# Single replacements in a nanobody against a pyridoxamine 5'-phosphate oxidase family protein

The target is a pyridoxamine 5'-phosphate oxidase family protein from Actinomycetota.

Target sequence: MIDADMRLIVEAAKLTFVATVRPDGSPSLSPKASARVYDDEHIAFMNIASPGTIENLTADPRIEMNTVDIFRRRGYRFTGTAAIHDRESPVYQWLHSWLLDLNGPGYPAHEAVLVHVDRVQPIMSPAYAFGGGDETALVAEWSKKYQAGQSEMEKM

Starting nanobody, numbered sequentially rather than by an antibody scheme: QVQLVESGGGVVQPGRSLRLSCAASGFTVNSYLMGWYRQAPGKQRELVASISSRGGLINYADSVKGRFTISRDNSKNTMYLQMNSLKPEDTAVYYCARYDLISRDSARAYKYWGQGTQVTVSS

Predicted complex (target, then binder):
């Protein structure tokens, strides 16, 4: 289900946006910087400061995740079902260890959420279909655009 | 019915080896996240080793890394913990566990435990 390219994109994108359903049926969207591919059917993220996401998933485990690489201008939509894992879980300990390595000791981590991925859909910039898009060229272009914002400020 | 039965514990001298087995029934071991835990007297239960569904990810506690090996045999529906170079601090009751990857009765992952097998390492 989750292949090497999907793993690359999840790691490169840095943010995954998680959609959950509130108890009143309305949509909720929350960015997660801790999303990580656990195995070929699962993606995990840590609840650091999102009690609302946990509340929503407790009532309705349906979840959708968008992971988009802003330089490659492509990514994936992952649709699935979430399970909440406590501190004893191997999922929690695996993800927490990684977060501590990145952020240092004492980084907050309340629960791990493990998503069983049922469906994957590609997300593609129109540049791939209509602009003759070369991924290498898009990365170069968008790298310049994000860095050039700071350079343009300096020219003013 | 989900059942997990541990075996292979015993009393051994330091430096010796034991292999623990976790025989599963009611499910296929390759389809679930599974792990070995241990609890020494007066201590909290701790994860020793884990193996993900389909075998993609294996993790060990730092205290056992290089000495213990988790594996499974799908034909026998059994998970193993090979414990080499045993030390007195490895003395504990060892449990195998299965986590449901999808919650059945709530959003929280459900755990199934075996009854445990005693491992005692004494000089």

All structures and effects on binding are computed, not measured, and may be mistaken.

## A to L at position 107

Replacing A with L at position 107, in the binder's CDR3, is predicted to be deleterious. A107 rests against target T58, and its backbone hydrogen bonds to that of target I84. The mutant cannot be placed reliably, so its contacts are unknown, but leucine may be too long to fit where the two backbones meet. The starting design is retained.

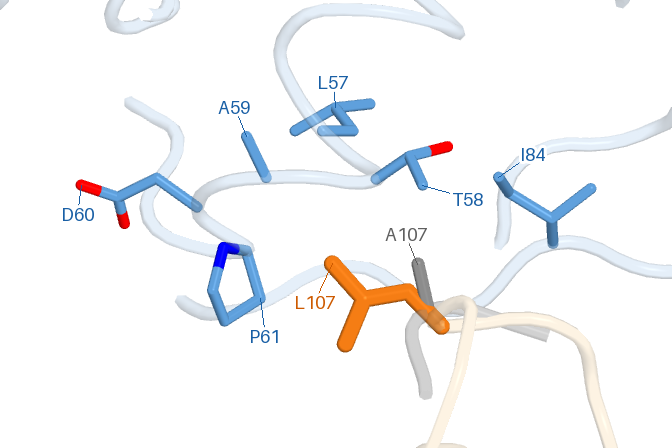
A to L at position 107, with the old side chain in gray, the new one in orange and target residues, including T58, P61 and I84, in blue. Only one of the repeated predictions is pictured each time, with dashes for its possible hydrogen bonds; the text follows the consensus of the predictions, so the two can differ.

## S to D at position 50

Predicted affinity falls sharply with S to D at position 50, and serine stays. This small CDR2 residue lies against target P90. The mutant has no dependable binding mode, perhaps because a carboxylate would have to shed water beside a nonpolar proline ring that cannot offset its charge.

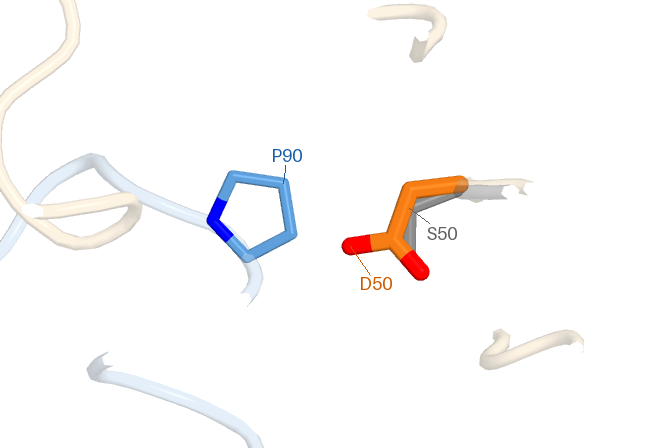
S to D at position 50, overlaid on the earlier design's pose beside target P90.

## L to R at position 33

The mutant with L to R at position 33 is expected to be a much weaker binder than the starting design. L33, in CDR1, also meets target P90, pairing one hydrocarbon surface with another. Where arginine would settle is uncertain, but its length and charge probably suit this contact poorly.

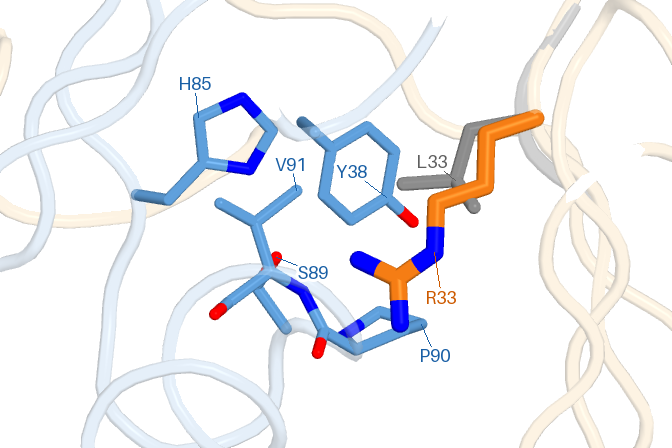
L to R at position 33, superimposed on the earlier pose with target Y38, H85, S89, P90 and V91.

## L to F at position 33

With L to F at position 33, computed binding goes down steeply. Phenylalanine is as nonpolar as the leucine that touches target P90, yet no convincing complex emerges. Hydrophobicity alone therefore seems insufficient, and a broad, rigid ring may not fit the space that leucine fills.

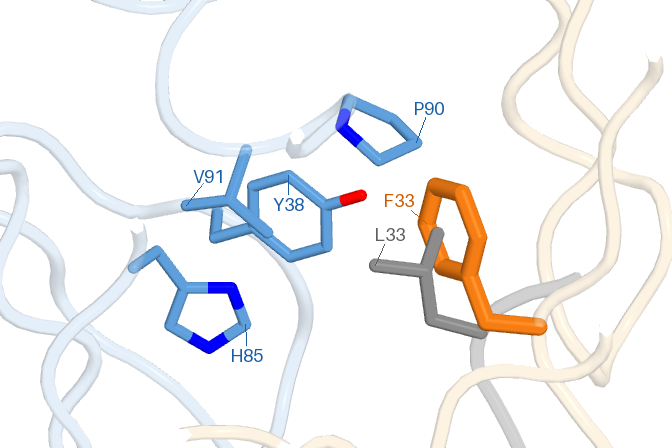
L to F at position 33, with target Y38, H85, P90 and V91.

## K to N at position 111

Predicted affinity decreases with K to N at position 111, so the starting design stands. In CDR3, K111 forms salt bridges with D86 and E88 on a target loop. Although the mutant's geometry is unresolved, a short, neutral amide cannot form these ion pairs, which plausibly accounts for the loss.

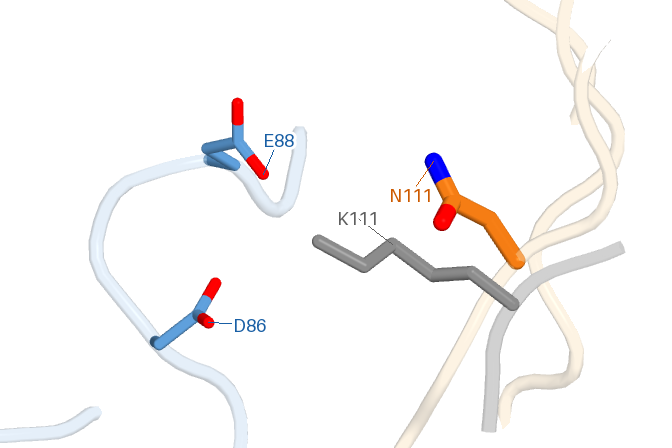
K to N at position 111, beside target D86 and E88.

## D to H at position 100

The replacement of D with H at position 100 is predicted to be neutral and is not carried forward. D100, in CDR3, only grazes target H85, and histidine finds no lasting partner. Nearby, binder Y99 gains a hydrogen bond to the backbone of target E88, while binder L101 loses contact with target H42. These shifts may roughly cancel.

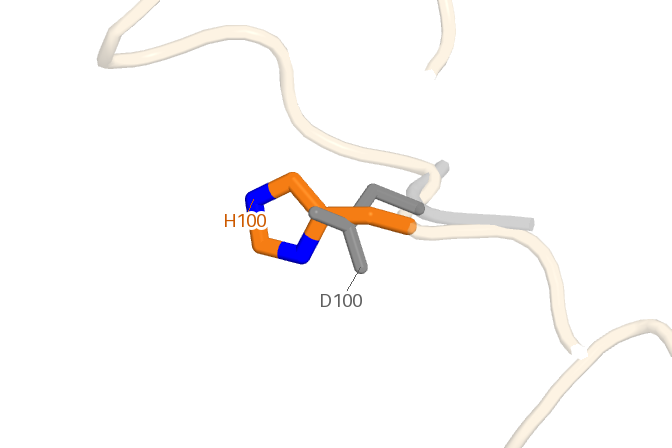
D to H at position 100, with no target residue near enough to draw.

## Y to Q at position 99

Y to Q at position 99 is predicted to be strongly deleterious, and tyrosine is kept. This CDR3 residue lies against target H85, S89 and P90 and hydrogen bonds to the S89 backbone. The mutant yields no trustworthy arrangement. Glutamine can still form hydrogen bonds, so the missing aromatic surface is the likelier cause.

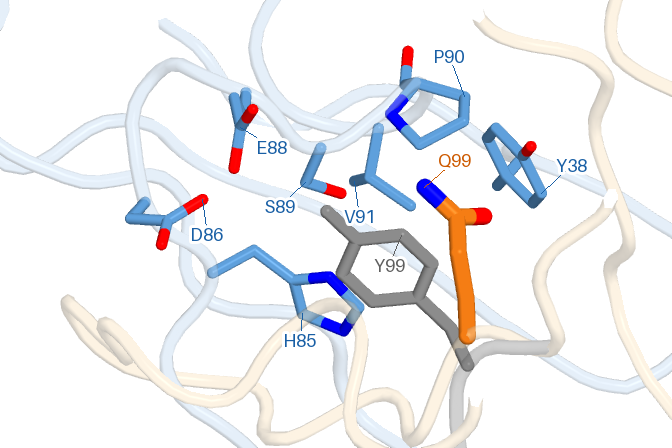
Y to Q at position 99, laid onto the earlier pose among target residues including H85, E88, S89 and P90.

## S to N at position 52

A large fall in predicted affinity follows S to N at position 52. S52, in CDR2, touches target Y38 in the starting design, which remains the best design so far. The bulkier amide may crowd that ring, although the mutant's placement is too uncertain to confirm this.

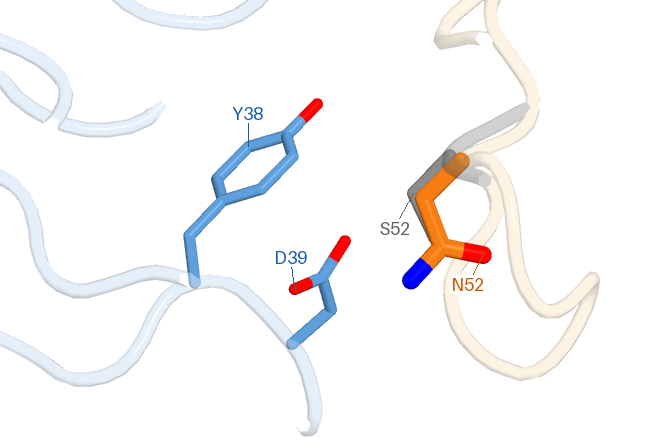
S to N at position 52, overlaid on the earlier pose near target Y38 and D39.

## L to Y at position 33

Changing L to Y at position 33 gives what is expected to be a far weaker binder. No reliable model shows what becomes of the contact with target P90. Arginine, phenylalanine and tyrosine differ in polarity but are all larger than leucine, which suggests limited room as the shared problem. L33 stays.

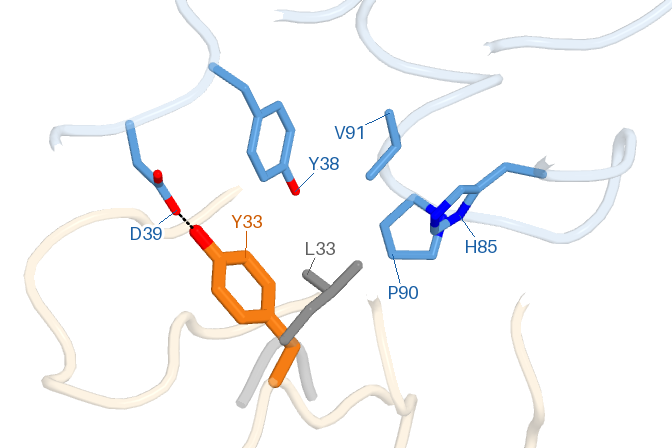
L to Y at position 33, with target Y38, D39, H85, P90 and V91.

## D to Y at position 105

Predicted affinity increases with D to Y at position 105, and this mutant becomes the best design so far. Neither residue at this CDR3 position touches the target consistently, but contacts change elsewhere. Binder Y99 gains a hydrogen bond to the backbone of target E88, binder L101 gains a backbone hydrogen bond to target H85, and binder I102 reaches target A83. Meanwhile, binder S52 and L101 lose their respective contacts with target Y38 and H42.

The benefit may be indirect, arising from the loop's shape or the removal of a negative charge near an acidic target. The contacts do not settle the cause.

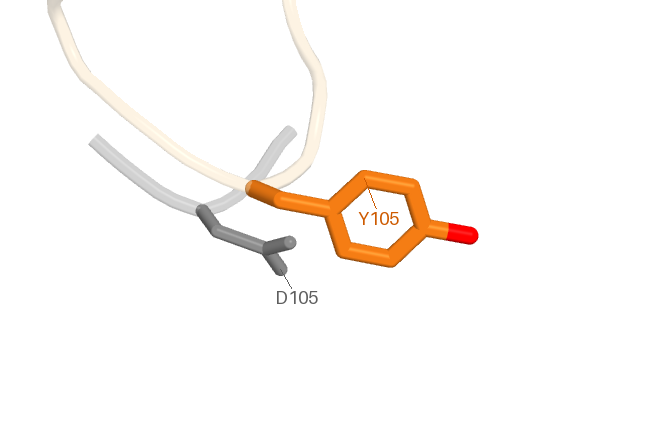
D to Y at position 105, with no target residue within drawing range.

## A to V at position 107

On the Y105 background, A to V at position 107 leaves computed binding about the same, and alanine is retained. Valine preserves the contact with target T58 and the backbone hydrogen bond with target I84, and it adds packing against I84. A compact branched side chain appears to fit, though the added contact brings no clear gain.

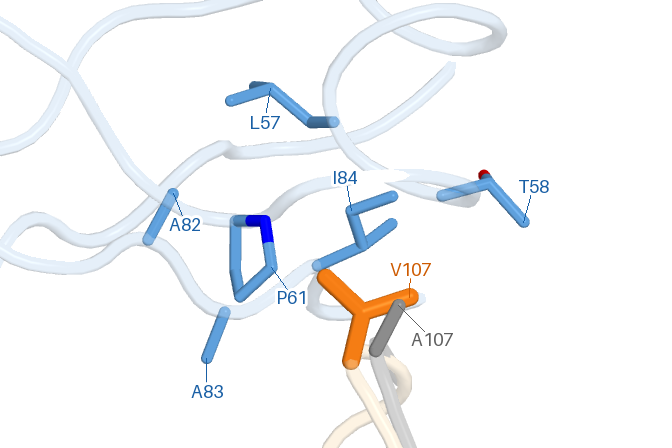
A to V at position 107, with target residues including T58, P61 and I84.

## A to M at position 107

Computed binding goes down with A to M at position 107, so alanine again stays. Methionine keeps the interactions with target T58 and I84 and extends to target P61, so lost contacts do not explain the result. Together with leucine and valine, it suggests that this site accepts short side chains, while longer ones cost more to accommodate than they return.

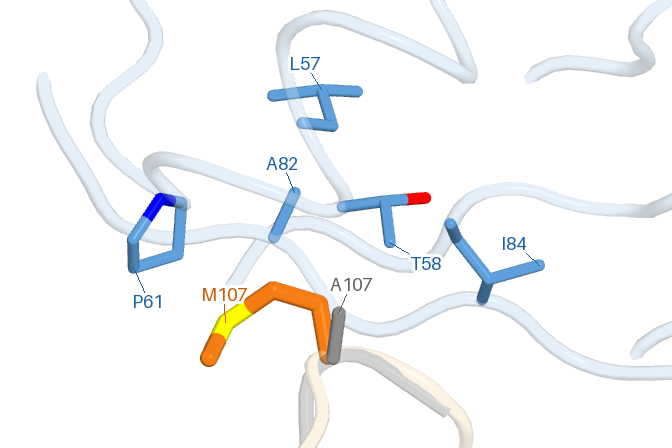
A to M at position 107, with target L57, T58, P61, A82 and I84.

## Y to W at position 99

The mutant with Y to W at position 99 is expected to be a much stronger binder, and W99 joins Y105 in the best design so far. Tyrosine hydrogen bonds to the backbone of target E88 and S89 and lies against S89 and P90. Tryptophan gives up those hydrogen bonds but spreads across E88, S89 and P90, while the binder's framework residue W113 also comes against target E88.

Predicted affinity thus rises from glutamine to tyrosine to tryptophan. The trend suggests that covering this target loop with a broad ring matters more than hydrogen bonding to it.

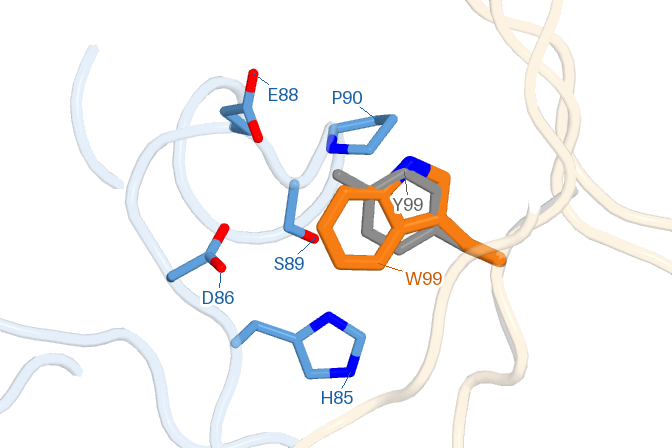
Y to W at position 99, beside target H85, D86, E88, S89 and P90.

## L to Y at position 57

Predicted affinity falls with L to Y at position 57 of the binder, and the replacement is dropped. This CDR2 leucine touches both Y38 and W94 of the target, whereas tyrosine meets only W94. A branched aliphatic side chain may adapt to the two aromatic neighbours better than another flat ring.

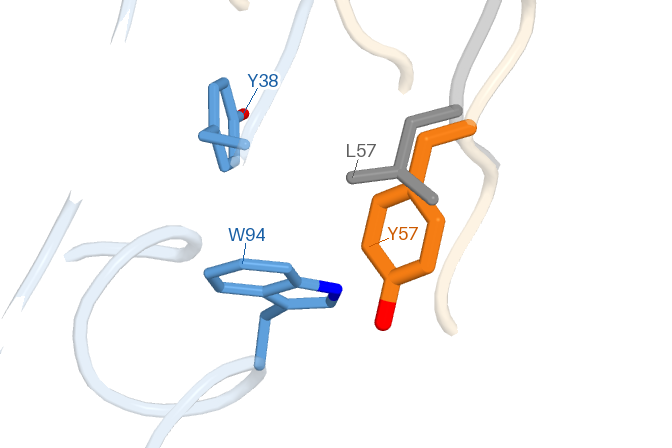
L to Y at binder position 57, with target Y38 and W94.

## I to S at position 102

I to S at position 102 is predicted to be deleterious, so isoleucine remains. From CDR3, I102 covers A83 and H116 on the target's strands. Serine merely brushes A83 and no longer reaches H116, probably because it offers too little nonpolar bulk to span them.

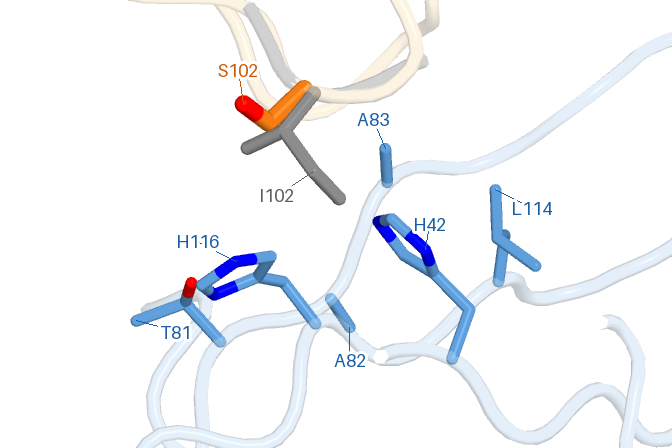
I to S at position 102, with target residues including A83, L114 and H116.

## K to R at position 111

Computed binding goes up with K to R at position 111, and R111 is carried forward with W99 and Y105. Both side chains form salt bridges with target D86 and E88, so the partners alone do not explain the gain. Arginine's broad guanidinium group may engage the carboxylates with better geometry. The predicted loss with asparagine also fits a need for positive charge here.

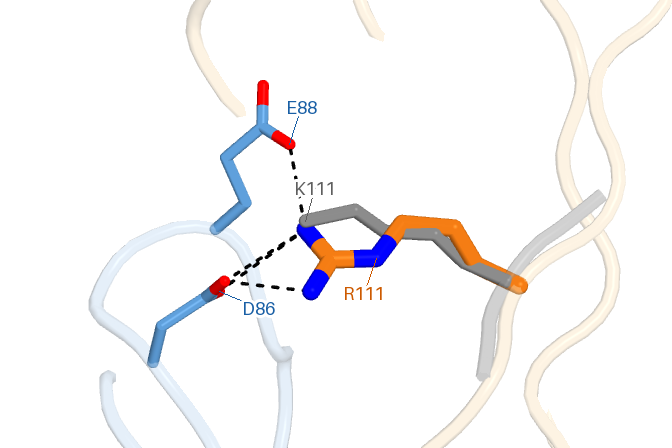
K to R at position 111, beside target D86 and E88.

## R to S at position 54

Predicted affinity is essentially unchanged by R to S at position 54, which is not adopted. Neither side chain at this CDR2 position maintains contact with the target, consistent with a site that contributes little to the interface.

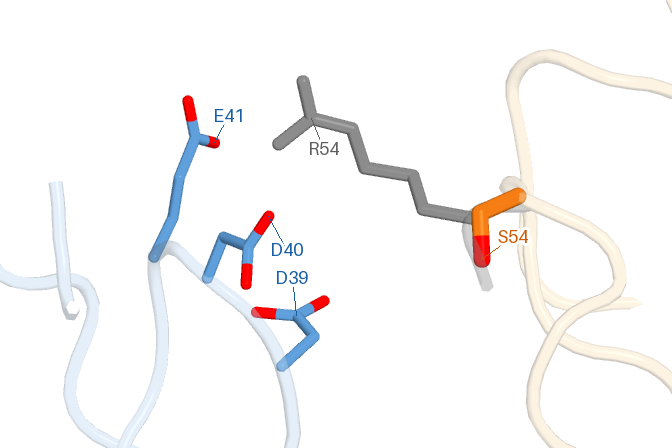
R to S at position 54, with target D39, D40 and E41.

## The final design and what the target favors

The best design overall combines Y to W at position 99, D to Y at position 105 and K to R at position 111. It is expected to be a much stronger binder than the starting nanobody, and its interface is modelled with confidence.

Final sequence: QVQLVESGGGVVQPGRSLRLSCAASGFTVNSYLMGWYRQAPGKQRELVASISSRGGLINYADSVKGRFTISRDNSKNTMYLQMNSLKPEDTAVYYCARWDLISRYSARAYRYWGQGTQVTVSS

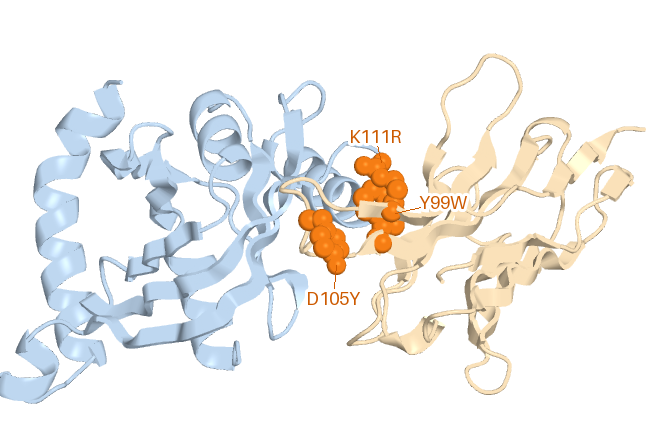
The whole final complex, with the target in pale blue, the binder in pale orange and the side chains that differ from the start as orange spheres.

The predictions favor a binder that closely covers the target stretch from D86 to P90. They call for a large aromatic residue at binder position 99, preferably tryptophan, and a positive charge at 111, preferably arginine. Binder L33 and S50 supply the fit around target P90. Framework residues Y37, R45 and W113 engage target E88, and L47 meets target P90 and Q93, although these binder positions are untested.

On either side, the predictions favor branched nonpolar residues: binder L57 against target Y38 and W94, and binder I102 against target A83 and H116. Alanine or valine suits binder position 107, whose backbone, like that of binder A109, pairs with target I84. Tyrosine is preferred to aspartate at binder position 105 despite making no steady contact.

The binder replacements predicted to weaken binding, and so to be avoided, are larger residues at 33, aspartate at 50, asparagine at 52, tyrosine at 57 and long side chains at 107, along with loss of the ring at 99, the nonpolar bulk at 102 or the charge at 111.